Scientist: How does a binder grip a largely helical surface where charged side chains, which favor water, lie beside small alanines and glycines? The target is a translation initiation inhibitor, and the design is a minibinder.

Target: MTDTADHPYSPAKRVGNHIYVSGALSVDRDYQPVASRREALDAALERMTERLATAGGELRHVVKLTYFVTDLTLREEANQQFHNHFSEARPARTFLEVSRLPYGSTVEIDAIAYVGED

Starting binder: EVRFPNGLTLREQLRSLYRTAVSLIRRILSQPADGAEGEAYQRRRVRRVLDDTAARMAEAIEWNRANQ

Predicted structure:
């Protein structure tokens, strides 16, 4: 009956040294979609990074990202974002277009991270 | 001492959230702001990061209290 008994999944799940991050949507604090292309990419990545932190991970631990977008033409801007955040050991990436995302979002990013070396 | 399912204590959880917020804000502020619109965008992103971090810290504190 408590709220804690009804959590079907975690924003981030840690299994040993591996962290699995649930998809982070391009929304503001009121769950309204972020309209600008660059702002949507920034919001999704920053929220993914915040979720990763709940499991003790940082961006440098990310080994795989998946970008779900509603407009494939975002790929070039996503490439620039990727370059700006991952300058040394770049993670693997899947990038794909989907019909819809929750809340009318245009970007969702999930991640897999590994926190074993440091 | 109670640990979250990820194995972290409350202190470790809060430290991780704090460090990530600082890192994100530093990255945001290191990017050029293009005039007044760019500066407003930076402020909006920083505010969002701070609000999200506070909410996640509050959630961690409440989870820890409820699981004592």

Colleague: Every structure and change in binding here comes from a model's prediction of the interface, so none is measured.

Scientist: What about lysine in place of binder Arg19, with valine in place of Leu24?

Colleague: On the binder's first helix, Arg19 forms a salt bridge with target Glu58, and Leu24 rests against target Glu46, Thr49 and Glu50. This mutant is predicted to bind far worse, so the start remains the current lead. The model cannot place the mutant reliably. Valine's shorter reach may matter, but either mutation could be responsible.

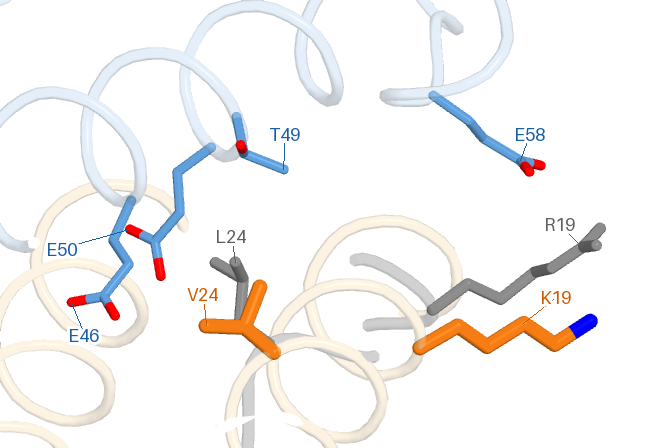
Valine in place of Leu24 and lysine in place of Arg19, old side chains gray and new orange, with target Glu46, Thr49, Glu50 and Glu58 blue. Here and below, any dashes link polar atoms that lie close in one sampled model; the text follows the consensus of the predictions, so the two can differ.

Scientist: And isoleucine in place of Arg48, with histidine in place of Arg56?

Colleague: On the second helix, Arg48 touches target Ala43 and pairs with Glu46; Arg56 meets target Glu50, near the target's Arg47 and Arg51. Expected affinity is about unchanged, and neither is kept. Ile48 has no lasting partner, while His56 touches target Glu50 and Thr54. Reduced repulsion may offset the lost salt bridge.

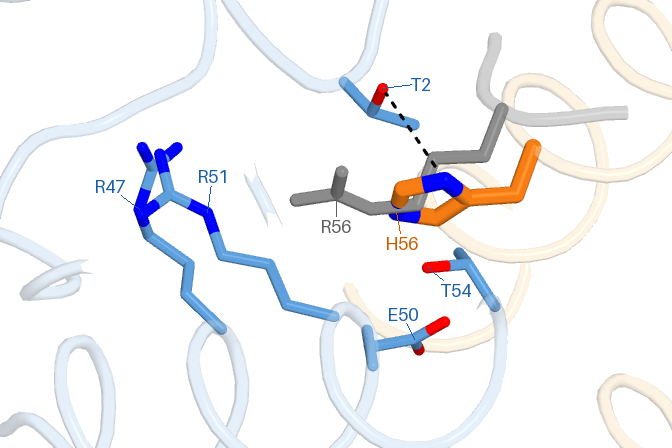
Histidine in place of Arg56, with target Arg47, Glu50, Arg51 and Thr54.

Scientist: Methionine in place of Leu24, and glycine in place of Ile28?

Colleague: Leu24 covers target Glu46, Thr49 and Glu50; Ile28 grazes Glu46. This mutant is much less likely to bind, by the model, and is dropped. No reliable arrangement emerges. Glycine may loosen the helix, or flexible methionine may fit poorly.

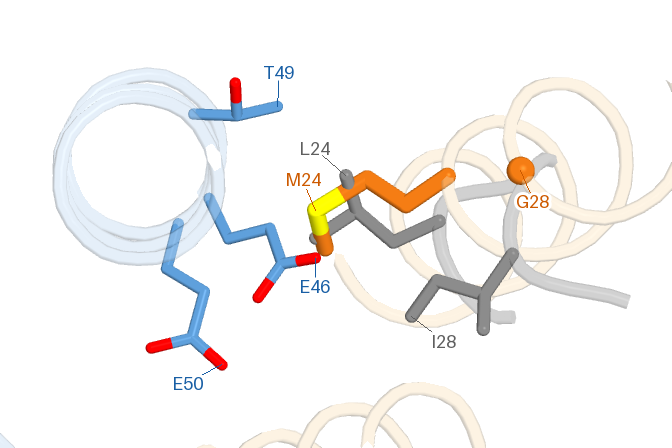
Methionine in place of Leu24 and glycine in place of Ile28, with target Glu46, Thr49 and Glu50.

Scientist: Serine in place of Thr20, and leucine in place of Ile28?

Colleague: Thr20 lies against target Thr49 and Ala53, while Ile28 skims target Glu46. The pair is computed to be favorable and joins the current lead. Both new residues only brush the target, and binder Arg45 trades target Asp42 for Glu39. These contacts don't clearly explain the gain.

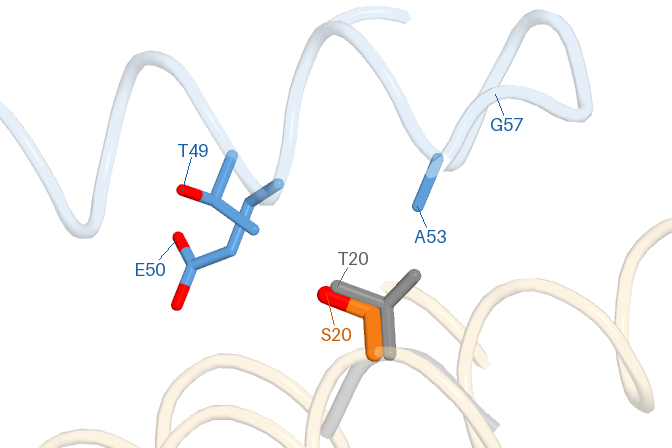
Serine in place of Thr20, with target Thr49, Glu50 and Ala53.

Scientist: Threonine in place of Arg27, with leucine in place of Arg56?

Colleague: Arg27 touches target Leu59 and His85; Arg56 pairs with target Glu50 but sits near Arg47. The change is expected to enhance affinity, and both mutations stay. Thr27 meets target Asn84 and His85, and Leu56 meets target Thr2, Glu50 and Thr54. Replacing repulsion with nonpolar contact may contribute.

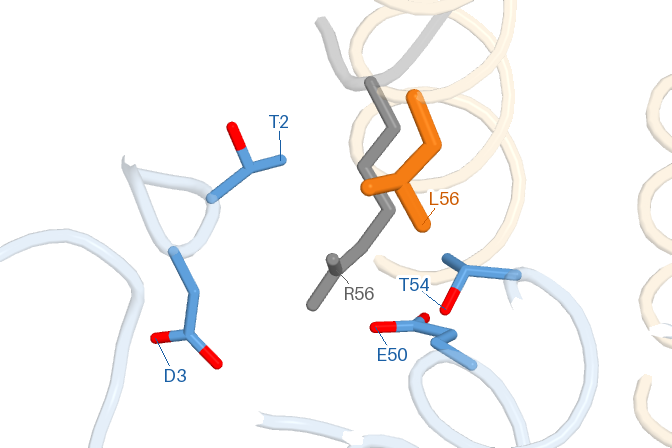
Leucine in place of Arg56, with target Thr2, Glu50 and Thr54.

Scientist: Aspartate in place of Leu8, and tyrosine in place of Arg48?

Colleague: Leu8, in a loop, touches target Ala55; Arg48 now lies against target Arg29. Predicted binding is far worse, so the current lead stands. Asp8 loses steady contact, and Tyr48 scarcely reaches target Glu39. A charge probably suits alanine's methyl group poorly.

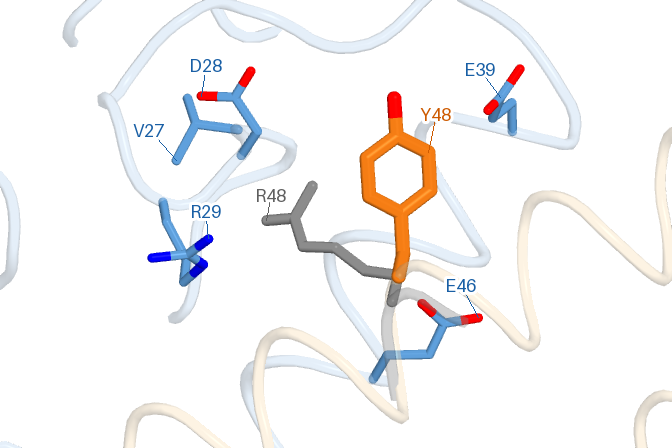
Tyrosine in place of Arg48, with target Arg29, Glu39 and Glu46.

Scientist: Arginine in place of Gln13, with isoleucine in place of Leu17?

Colleague: These first-helix residues touch target Thr54 and Ala53, respectively. The mutant is predicted to bind better and becomes the current lead. Both keep the same partners, so the contacts leave the gain unexplained.

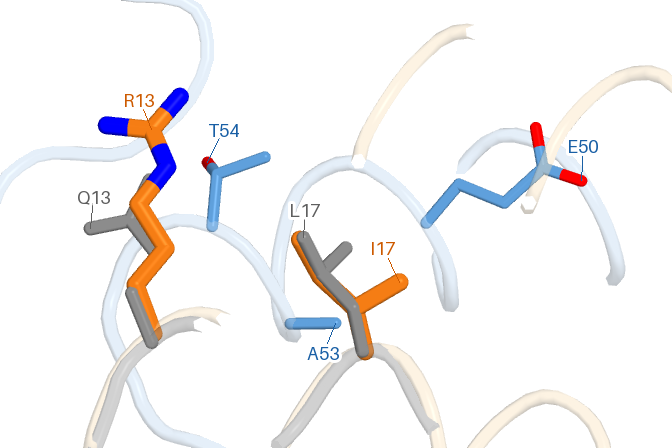
Arginine in place of Gln13 and isoleucine in place of Leu17, with target Ala53 and Thr54.

Scientist: What about lysine in place of both Arg19 and Glu59?

Colleague: Arg19 pairs with target Glu58, and Glu59 hydrogen-bonds to target Thr2 and Thr4. This is expected to reduce affinity, and neither is kept. Lys19 preserves the salt bridge, but Lys59 only grazes target Met1 and Thr4, suggesting that the lost hydrogen bonds matter.

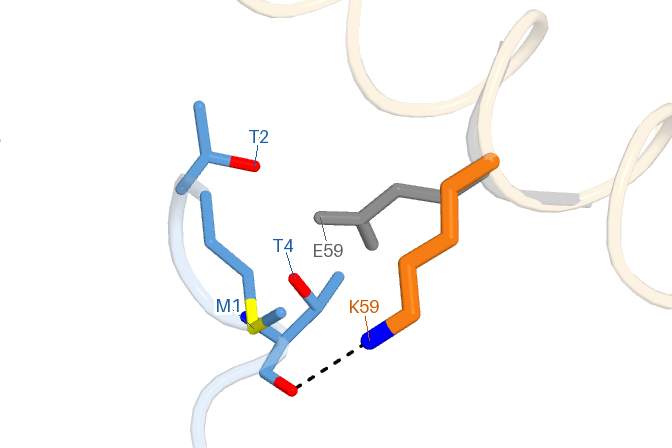
Lysine in place of Glu59, with target Met1, Thr2 and Thr4.

Scientist: Valine in place of Leu8, and asparagine in place of Thr27?

Colleague: Leu8 covers target Ala55 and Gly56; Thr27 meets target Asn84 and His85. The pair is computed to be unfavorable and is discarded. Val8 shifts to target Arg14 and Ala55, while Asn27 hydrogen-bonds to threonine's former partners. Those bonds may not repay the cost of shedding water.

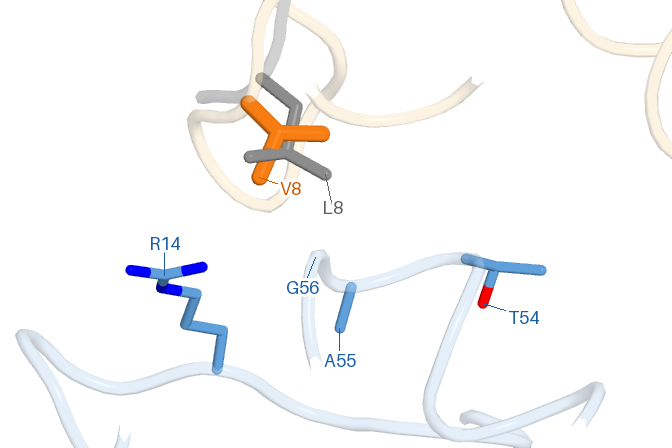
Valine in place of Leu8, with target Arg14, Ala55 and Gly56.

Scientist: Alanine in place of Ser16, with aspartate in place of Leu24?

Colleague: Ser16 hydrogen-bonds to the backbone of target Ala53; Leu24 touches target Glu46 and Thr49. By the model, binding is far less likely, so both are dropped. There is no dependable placement. Alanine lacks the hydroxyl, and aspartate probably repels Glu46.

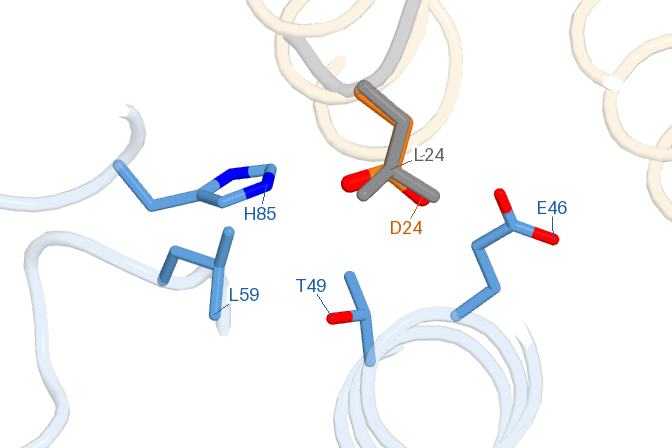
Aspartate in place of Leu24, overlaid on the earlier design's pose, with target Glu46 and Thr49.

Scientist: Isoleucine in place of Leu8, and glutamate in place of Asp52?

Colleague: Leu8 rests on target Ala55 and Gly56; Asp52 adjoins the like-charged target Glu50. Predicted affinity hardly moves, and the current lead stays. Ile8 touches target Arg14 and Ala55. Glu52 pairs with target Arg29 but remains near Glu50, and binder Glu59 loses its hydrogen bonds, so gains and losses may cancel.

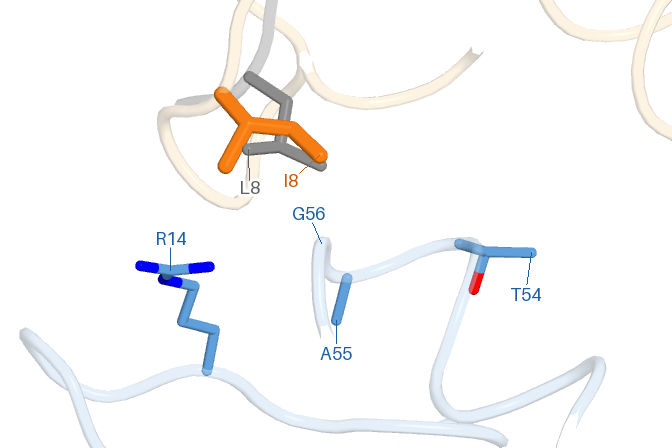
Isoleucine in place of Leu8, with target Arg14, Ala55 and Gly56.

Scientist: Phenylalanine in place of Leu24, with serine in place of the binder's Ala55?

Colleague: Leu24 meets target Glu46 and Thr49; that alanine grazes target Thr2. The mutant is predicted to bind worse and is set aside. Phe24 adds target Leu45 and His85, while Ser55 still grazes Thr2. The ring may fit less well despite touching more.

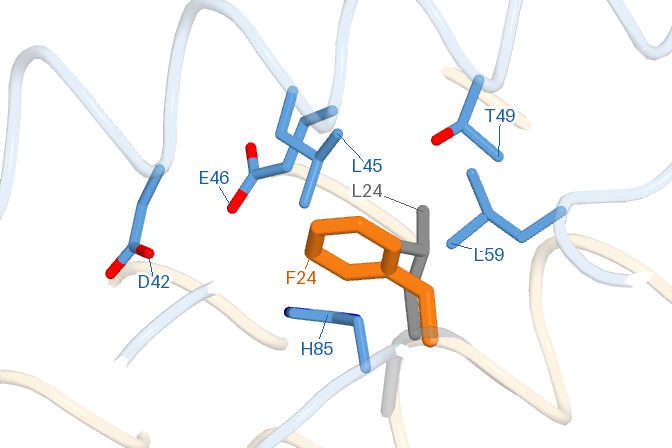
Phenylalanine in place of Leu24, with target Leu45, Glu46, Thr49 and His85.

Scientist: Lysine in place of Ser16, and tyrosine in place of Ser20?

Colleague: Ser16 nestles against target Ala53 and Gly56; Ser20 lightly touches the target around Thr49 and Ala53. This is computed to be highly unfavorable, and neither stays. No convincing complex forms, perhaps because large side chains force the helices apart.

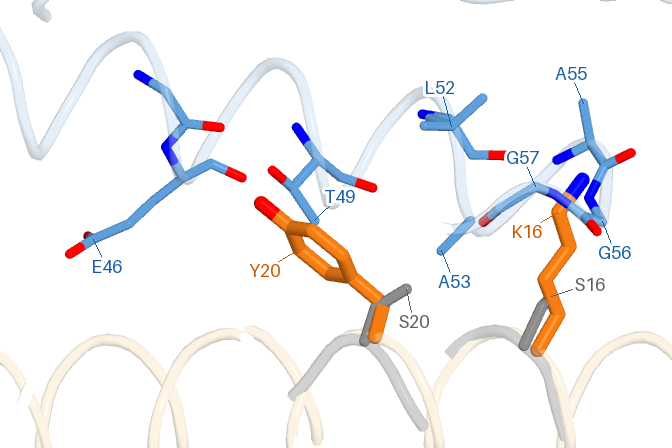
Lysine in place of Ser16 and tyrosine in place of Ser20, overlaid on the earlier design's pose, with target Thr49, Ala53 and Gly56.

Scientist: Histidine in place of Ser16, with glutamate in place of binder Ala55?

Colleague: Ser16 bonds to target Ala53, and the alanine skims target Thr2. Expected affinity falls sharply, leaving the current lead unchanged. The mutant's placement is uncertain. Histidine may crowd the serine's spot, though glutamate could contribute.

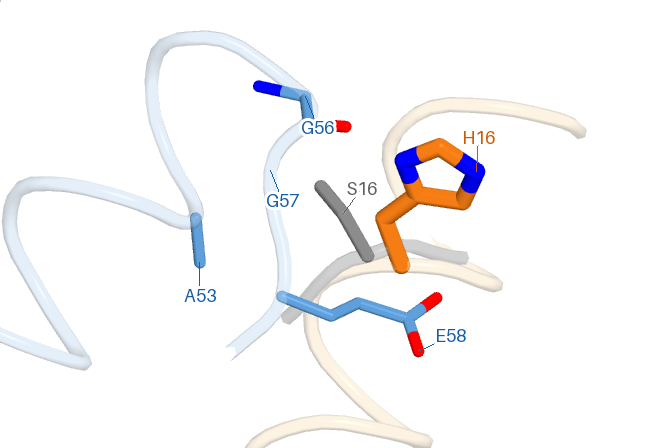
Histidine in place of Ser16, with target Ala53, Gly56 and Gly57.

Scientist: Serine in place of Asp51, and leucine in place of Glu59?

Colleague: Asp51 brushes target Arg29; Glu59 bonds to target Thr2 and Thr4. This mutant is predicted to bind much worse and is dropped. The model finds no trustworthy fit. Leucine's side chain cannot hydrogen-bond, which may be part of the cause.

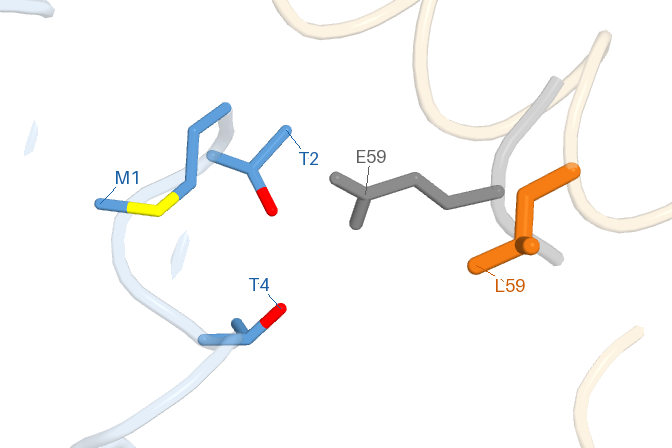
Leucine in place of Glu59, overlaid on the earlier design's pose, with target Thr2 and Thr4.

Scientist: Serine in place of Leu24, with histidine in place of binder Ala55?

Colleague: Leu24 lies on target Glu46 and Thr49, and the alanine just reaches target Thr2. The pair is expected to reduce affinity greatly and is not kept. His55 meets target Arg29, but Ser24 merely grazes Thr49. New salt bridges elsewhere apparently cannot replace the lost packing.

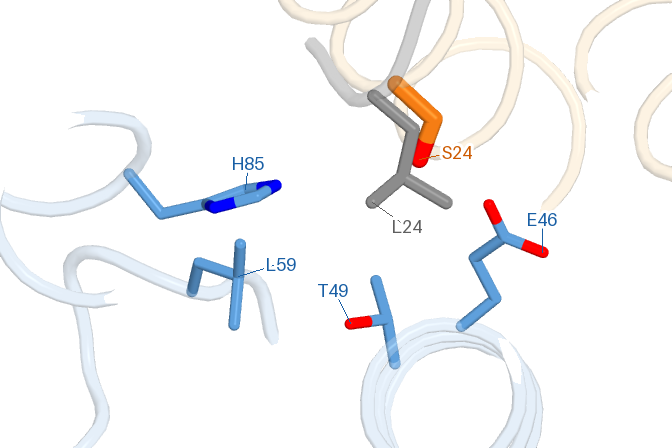
Serine in place of Leu24, with target Glu46 and Thr49.

Scientist: Which design is best overall?

Colleague: The current lead, carrying Arg13, Ile17, Ser20, Thr27, Leu28 and Leu56. It is predicted to bind far better than the start, with a confidently modelled interface.

Final binder: EVRFPNGLTLRERLRSIYRSAVSLIRTLLSQPADGAEGEAYQRRRVRRVLDDTAALMAEAIEWNRANQ

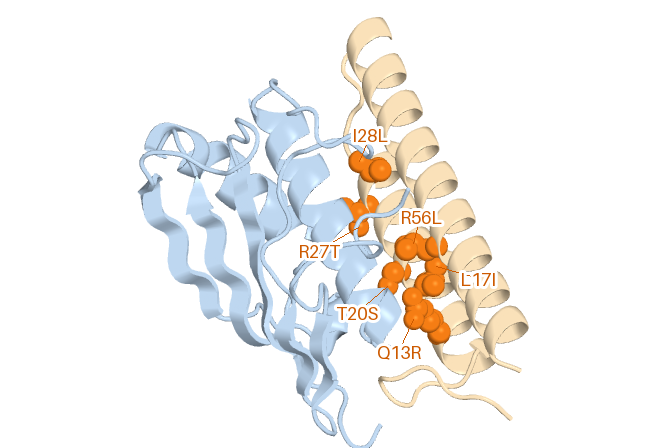
The final complex, target pale blue and binder pale orange, with side chains that differ from the start as orange spheres.

Scientist: So what does this target want?

Colleague: The mutations come in pairs, so individual preferences are inferences. The predictions favor leucine at binder position 24, against target Glu46 and Thr49, and small serines at 16 and 20, beside target Ala53. They favor nonpolar side chains at binder positions 8, 17 and 56, threonine at 27, and Glu59 facing target Thr2 and Thr4. Binder Arg19, Arg44 and Arg45 supply salt bridges to target glutamates. They disfavor replacing Leu24 or Glu59, adding bulk at 16 or 20, and putting a negative charge at 8.